# Mutating a minibinder against a DUF1707 domain-containing protein

The surface this binder covers is built mostly from beta strands and has two kinds of chemistry. One part is rich in positively charged lysines and arginines. Beside it, the end of the chain presents a phenylalanine and several tryptophans, with more arginines among them. The target is a DUF1707 domain-containing protein from a Micromonosporaceae bacterium.

Target sequence: MTSELAPRDHRISDAERGRAVEQLRGAIGVGRLTLEEFEQRIGSIYRAHTRADLEPLVADVVPSYARDVAELRVNSGSVKRVGRWAPPRRLVVNVGSGSVKLDLTQALLAHPELEVDLTLRSGSVKIVLPPGATADVDDVDDVEVRSGEVKSRAPSIPEPASFHVRVAGSVRSGSVKLRYQRRFWRWRW

The binder is an acidic, helical protein of 85 residues. It meets the target with helix 3, helix 4 and the loop between them.

Starting design: MDELAQILIEFMENYVSDDYEEEKEYYRDIFENAEELEELFDAAPQFFIKIDDVLTSGDEDLEDYVIEVMEDYAEEYERERRRNQ

Folding the sequences together gives this model.
Amino acid sequence: MTSELAPRDHRISDAERGRAVEQLRGAIGVGRLTLEEFEQRIGSIYRAHTRADLEPLVADVVPSYARDVAELRVNSGSVKRVGRWAPPRRLVVNVGSGSVKLDLTQALLAHPELEVDLTLRSGSVKIVLPPGATADVDDVDDVEVRSGEVKSRAPSIPEPASFHVRVAGSVRSGSVKLRYQRRFWRWRW
Amino acid sequence: MDELAQILIEFMENYVSDDYEEEKEYYRDIFENAEELEELFDAAPQFFIKIDDVLTSGDEDLEDYVIEVMEDYAEEYERERRRNQ
Repeated sequence: MTSELAPRDHRISDAERGRAVEQLRGAIGVGRLTLEEFEQRIGSIYRAHTRADLEPLVADVVPSYARDVAELRVNSGSVKRVGRWAPPRRLVVNVGSGSVKLDLTQALLAHPELEVDLTLRSGSVKIVLPPGATADVDDVDDVEVRSGEVKSRAPSIPEPASFHVRVAGSVRSGSVKLRYQRRFWRWRW
Repeated sequence: MDELAQILIEFMENYVSDDYEEEKEYYRDIFENAEELEELFDAAPQFFIKIDDVLTSGDEDLEDYVIEVMEDYAEEYERERRRNQ
């Protein structure tokens, strides 16, 4: 027996509202929604009571910015994804030697989850999570990780309201760290 | 306040590569000569942002420790400001 999808006239959760907001943010990043339209729809999302109220607010924007798979290859040096970039559902990351930073705090999160398929030969990968996000690194196969460390500071169990990052793949030498944004006084990084 | 500046200098000297010597020289001057905690509160995060590419996971734990120390000083600083207003 499978779980039923929530009926259209059931009260929606804060999780469902959060997902809708993230879908609208994705639409701004690809030019499908103006800031004024975004602000108006945000207000309507927070007034919505049922799934039937919520679905029309995002229906016209969801499919067009959903990138399914992208690849990031770094032979050496440093690569960053920061600001209002649009992560795919699945990001394939290959690092020969070097560093990668994926800052998701301002990202246009069109999908409820980012899957990161990682091959790290040497160097580091850093993922900065938006507030409340969860992250799972259990599927990373550590061939030898004496100096290379795979750590996440976020809870590993996905929650319906929260963005989730799942990292899988292999690390030969180096480090993978998932953390929340640092803040001090008026600075964030 | 001399304690916080010394902690910042020790972190910078021991854990940040000399490839960043120009940045280290600039911030060393600020940390050594700060007269107000606000100067350290503004400069240290800017320094951390500039060196973000060079820290490994282990060095980031040390950075997190330094930030915790800064938070302790900032809490006392904010409490003193409220009392004086």

All structures here are computed, and every effect on binding reflects how a structure prediction model rates the interface, with nothing measured in the lab. Each variant is compared with the reference, the best design so far, which at first is the starting design.

## Q46->Y

Binder Q46, in helix 3, rests against the target's W187. Replacing it with tyrosine gives a poorer predicted binder.

The tyrosine also touches W187, while binder E38 loses contact with target W185. An aromatic ring can pair well with tryptophan, but here it finds no new partner, and its bulk may shift the helix.

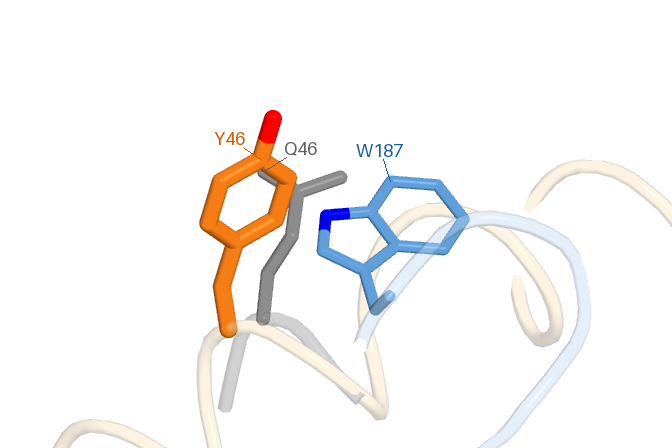
Q46->Y beside target W187, with the old side chain in gray, the new one in orange and the target residue in blue. Here and below, any dashes link polar atoms that lie close in one sampled model; some don't hold up in repeat predictions, and the text doesn't count them.

## E71->A

In helix 4, binder E71 lies against target F184. Trimming it to alanine causes a large predicted loss.

The model can no longer place the binder with confidence, so there are no reliable new contacts to read. Lost packing and reduced negative charge could both contribute, but the cause is uncertain.

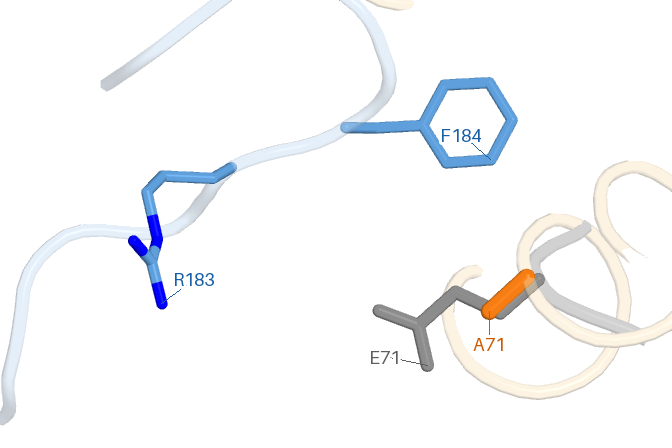
E71->A, overlaid on the reference pose, with target R183 and F184.

## E38->M

Binder E38, in helix 3, leans on target W185. With methionine in its place, the design is predicted to bind far worse.

This variant also lacks a dependable binding pose. Methionine generally sits well against aromatic rings, so the result suggests that glutamate supplies something beyond packing, perhaps its charge.

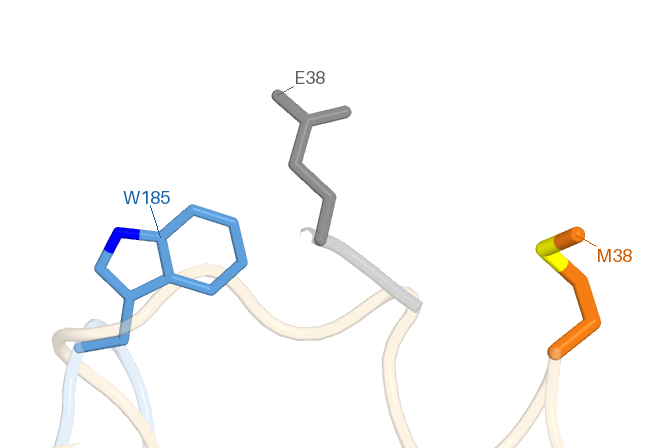
E38->M, overlaid on the reference pose, with target W185.

## P45->G

Binder P45 sits in helix 3 among the target's F184, W187 and W189. Mutating it to glycine, which has no side chain, brings a predicted gain, and this variant becomes the reference.

G45 only grazes F184 and W187, but the interface changes around it. Binder E38 gains a salt bridge to target R186, binder D42 hydrogen bonds to target W185, and binder D52 settles against target K126. In exchange, binder E60 loses its salt bridge to K126, and binder E71 and A74 leave F184, so E71's packing there appears dispensable.

Proline is rigid and lacks the backbone NH used in helical hydrogen bonds. Removing it may let helix 3 fit more closely along the target's aromatic stretch.

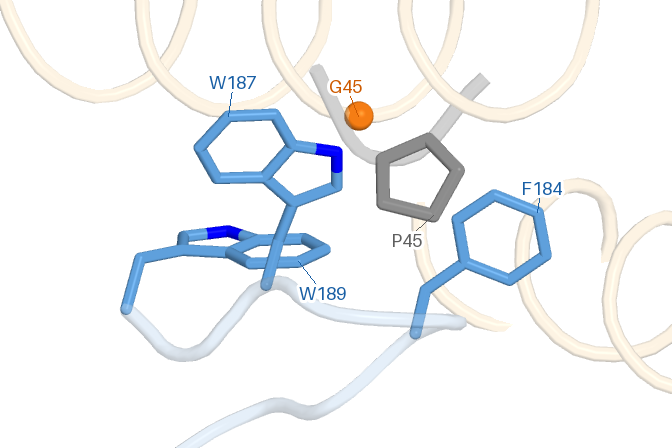
P45->G with target F184, W187 and W189.

## E63->R

Binder E63, in helix 4, lies along target R182 and forms a salt bridge with it. Reversing the charge with arginine makes a poorer predicted binder.

R63 puts a positive charge close to R182, and that repulsion is the likely problem. Binder D52 and D53 also lose salt bridges to target K101 and K80, respectively. New contacts, including binder A44 and F48 against target F184, apparently do not compensate.

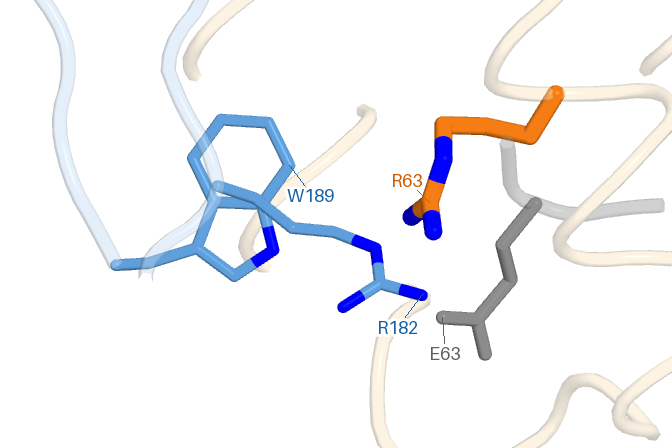
E63->R with target R182 and W189.

## E78->N

Near the end of helix 4, binder E78 touches target W185. Asparagine here leaves predicted binding about the same, and the reference keeps E78.

The shorter side chain hardly reaches W185, and binder G58 loses a backbone hydrogen bond to target K177. Meanwhile, binder A44 and F48 meet target F184, and binder E71 pairs with target R183. These changes may offset each other, or this position may simply contribute little.

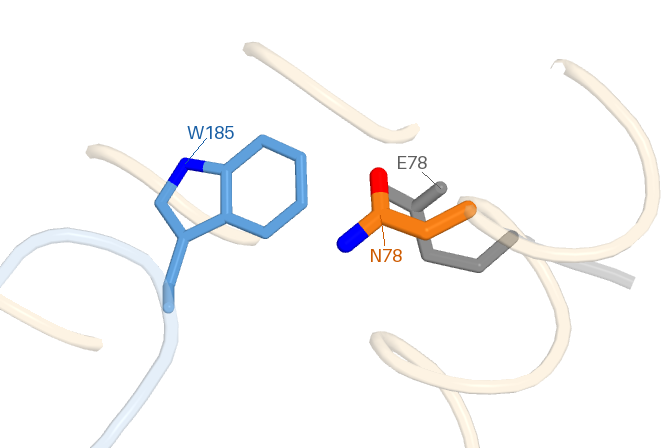
E78->N next to target W185.

## S57->E

Binder S57 lies in the loop and has no consistent target contact in the current reference. The glutamate variant is predicted to bind better, so the reference now carries P45->G/S57->E.

E57 merely brushes target S147, and binder D52 stops packing against target K126. These contacts do not explain the gain. One possibility is longer-range attraction between the added negative charge and the basic surface.

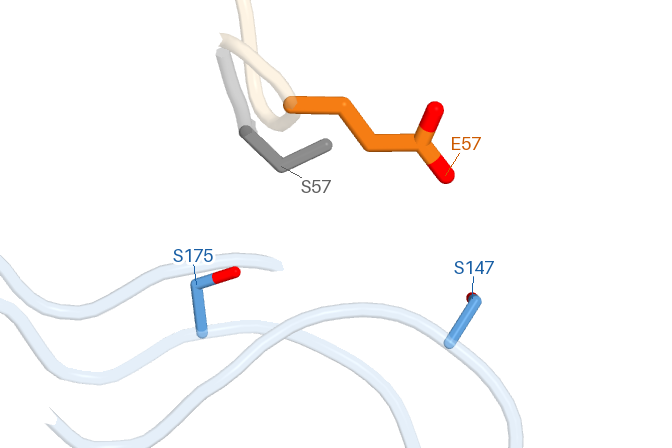
S57->E with target S147 and S175.

## D64->S

From helix 4, binder D64 forms salt bridges with target R153 and R182. Changing it to serine is a predicted loss.

The small, neutral side chain makes only glancing contact with R182 and bridges to neither arginine. Backbone hydrogen bonds from binder D42 to target W187 and from binder G58 to target K177 also disappear. Some packing is added elsewhere, but the missing carboxylate probably matters more.

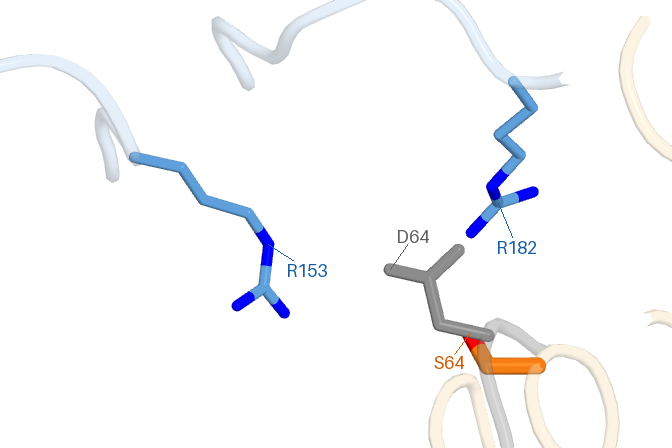
D64->S with target R153 and R182.

## F41->A

The ring of binder F41, in helix 3, sits against target F184 and W185. Cut back to alanine, it yields a poorer predicted binder.

A41 still touches both, though a methyl group offers much less surface to bury, which may account for the loss. The surroundings rearrange too: binder L37 and E71 pick up aromatic contacts, binder Y77 and E78 come away from W185, and binder E38 loses its salt bridge to target R186.

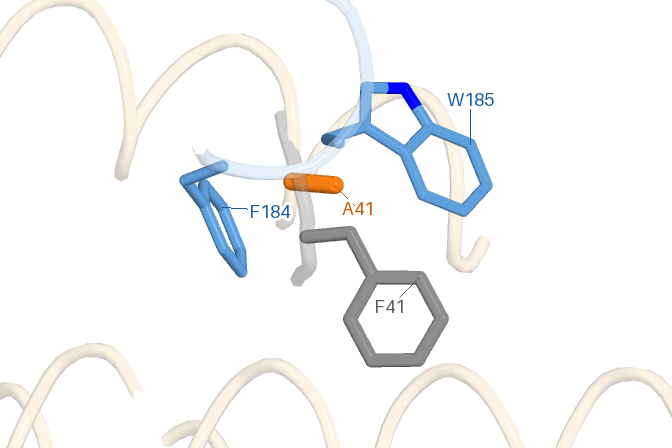
F41->A beside target F184 and W185.

## E38->V

In this reference, binder E38 both touches target W185 and pairs with target R186. Valine at this position produces a large predicted loss.

V38 keeps the tryptophan contact but cannot form the salt bridge. Binder D42 and G58 lose their backbone hydrogen bonds and binder T56 leaves target G123, although other contacts appear. Together with the methionine result, this suggests that hydrophobic contact cannot stand in for the acid. Valine's branched shape is also a poor match for a helix.

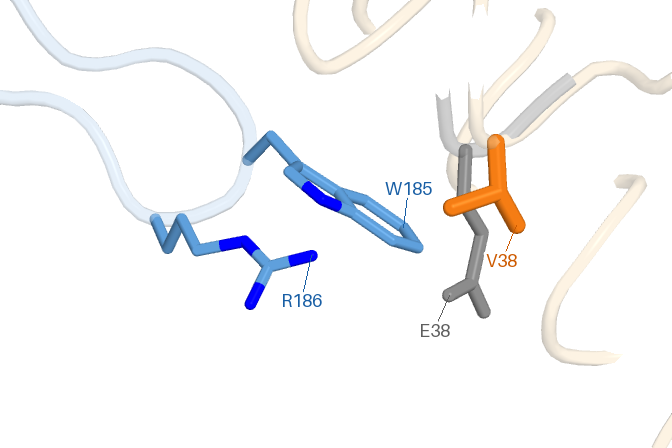
E38->V with target W185 and R186.

## T56->V

Binder T56, in the loop, rests on target G123. Valine has nearly the same shape, with a methyl group in place of the hydroxyl. The variant is predicted to bind worse.

V56 makes no lasting contact with the target, and the other contacts are unchanged. The hydroxyl may help hold the loop in a shape that reaches G123.

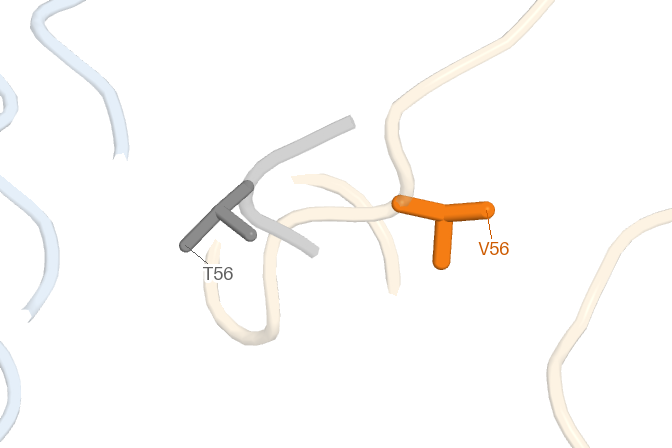
T56->V, with the old binder overlaid on the new pose and no target residue near enough to draw.

## F48->Y

Binder F48, in helix 3, lies against target W189. Tyrosine adds just a hydroxyl to its ring. The result is a far poorer predicted binder.

Y48 still meets W189. Binder T56 loses target G123, while binder D52 and A74 gain packing, and none of this explains so large an effect. The hydroxyl may be crowded, or buried without a hydrogen-bond partner.

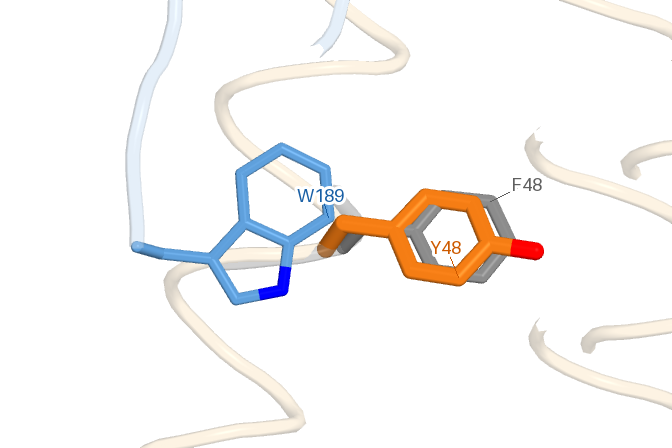
F48->Y against target W189.

## D64->Q

This mutation replaces binder D64, the partner of target R153 and R182, with the longer, neutral glutamine. Predicted binding falls sharply.

Q64 scarcely contacts R182, and the salt bridges are gone. Binder D53 stops packing against target K80, and binder T56 and G58 lose their loop contacts. Since neither serine nor glutamine substitutes for aspartate, charge looks important here. Glutamine's extra length may add to the disruption.

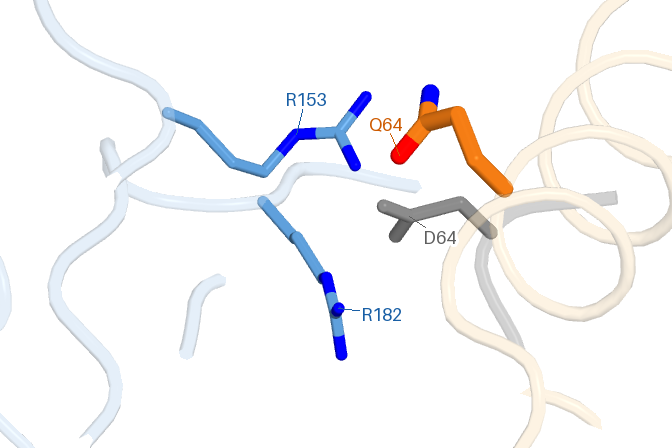
D64->Q with target R153 and R182.

## M70->Q

Binder M70, in helix 4, presses against target F184. Glutamine, similar in length but polar, gives a variant that is predicted to bind much worse.

Q70 retains the F184 contact and adds a hydrogen bond to the backbone of target W185. However, binder D42 loses its backbone bond to target W187, binder D53 its salt bridge to target K101, and binder T56 its contact with target G123. An amide is costly to pull out of water, and the new bond may not repay that cost.

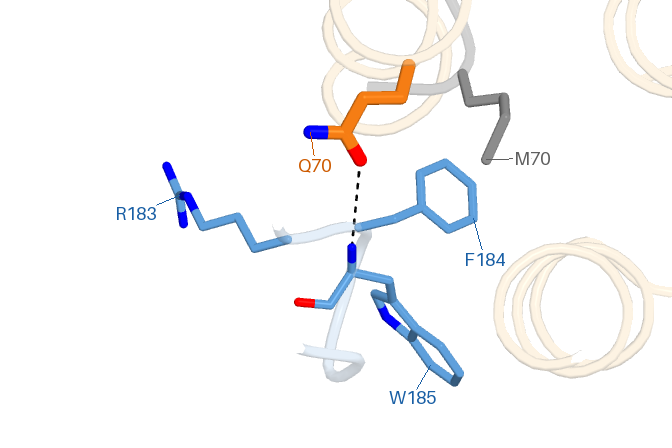
M70->Q with target R183, F184 and W185.

## E38->Y

This variant puts tyrosine in place of binder E38, which rests on target W185 and forms a salt bridge with target R186. It is predicted to bind worse.

Y38 stays against W185, but the salt bridge is gone. Binder D42 loses its hydrogen bonds to target W185 and W187, and binder T56 comes away from target G123. Binder A44 and F48 reach target F184 and binder E60 pairs with target K177, apparently without making up the difference. Methionine, valine and tyrosine differ in shape but are all uncharged, which points to the negative charge as what matters here.

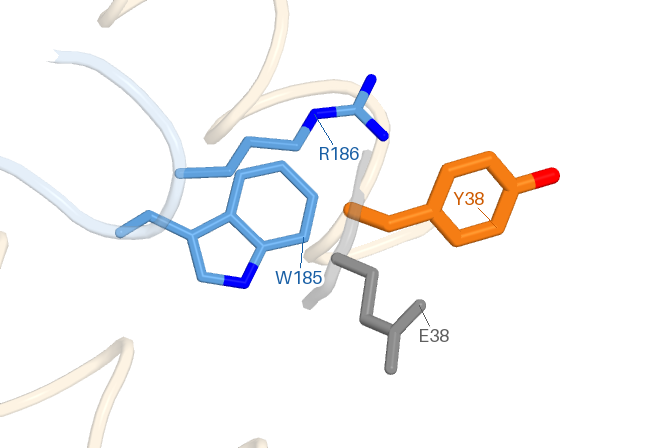
E38->Y with target W185 and R186.

## I67->W

Binder I67, in helix 4, fits against target R182 and W189. Enlarging it to tryptophan leads to a large predicted loss.

W67 keeps those partners and hydrogen bonds to the backbone of target R183. Elsewhere, binder A74 reaches target F184, binder E60 ends up near the like-charged target E149, and binder G58 loses its bond to target K177. The bulky ring plausibly pushes helix 4 and the loop out of position.

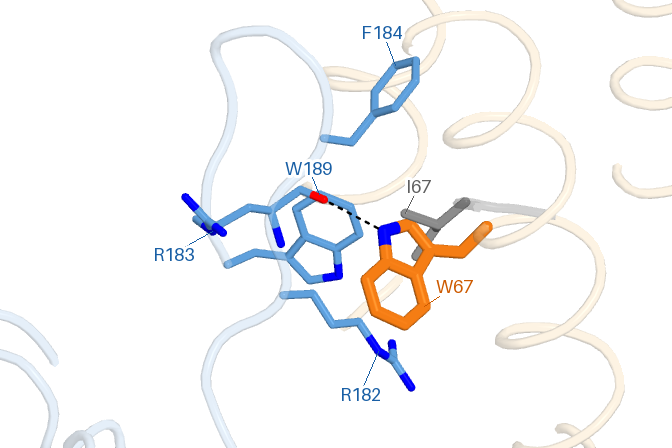
I67->W with target R182, R183, F184 and W189.

## Q46->Y on the current reference

Binder Q46 still touches target W187, but its neighbor is now glycine instead of proline. In this setting, tyrosine again makes a poorer predicted binder and is not kept.

Y46 stays on W187, and binder A44, F48 and E71 gain contacts along the aromatic stretch. Binder D42 loses its backbone bond to W187, and binder T56 leaves target G123. A loss on both backgrounds suggests that tyrosine itself fits this spot less well than glutamine.

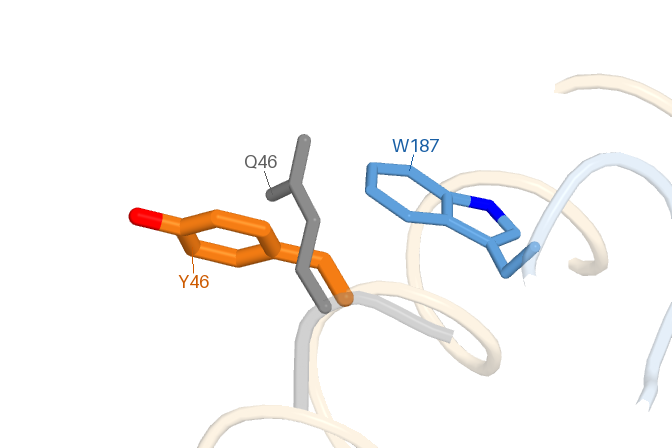
Q46->Y next to target W187.

## The final design

The best design carries P45->G/S57->E. It is a far better predicted binder than the starting design, and its interface is modelled with confidence.

Final sequence: MDELAQILIEFMENYVSDDYEEEKEYYRDIFENAEELEELFDAAGQFFIKIDDVLTEGDEDLEDYVIEVMEDYAEEYERERRRNQ

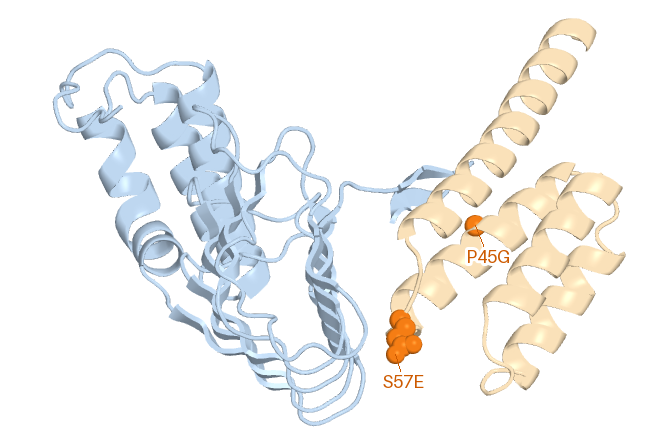
The final complex, with the target in pale blue, the binder in pale orange and the side chains that differ from the start as orange spheres.

## What this target wants from a binder

Along the target's aromatic stretch, the predictions favor nonpolar side chains of a fitting size: binder F41 against target F184 and W185, binder F48 and I67 against target W189, and binder M70 against target F184. Binder I49 also contacts target W187 and W189, though it is untested. Shrinking position 41, enlarging 67, adding polarity at 48 or 70, and placing tyrosine at 46 all weaken predicted binding, even where a new hydrogen bond forms.

Opposite the basic residues, the predictions favor acids. Binder E38 pairs with target R186, binder E63 with target R182, and binder D64 with target R153 and R182. Every neutral or positive replacement tried at these positions is a predicted loss. Binder D42, D52, D53, E60 and D61 extend this charged network but are untested. Glutamate is also preferred to alanine at binder position 71, for unclear reasons, whereas position 78 tolerates asparagine.

The predictions also favor threonine over valine at binder position 56, glycine over proline at 45, and glutamate over serine at 57. G45 and E57 hardly touch the target, which suggests that backbone fit and overall charge deserve attention alongside direct contacts.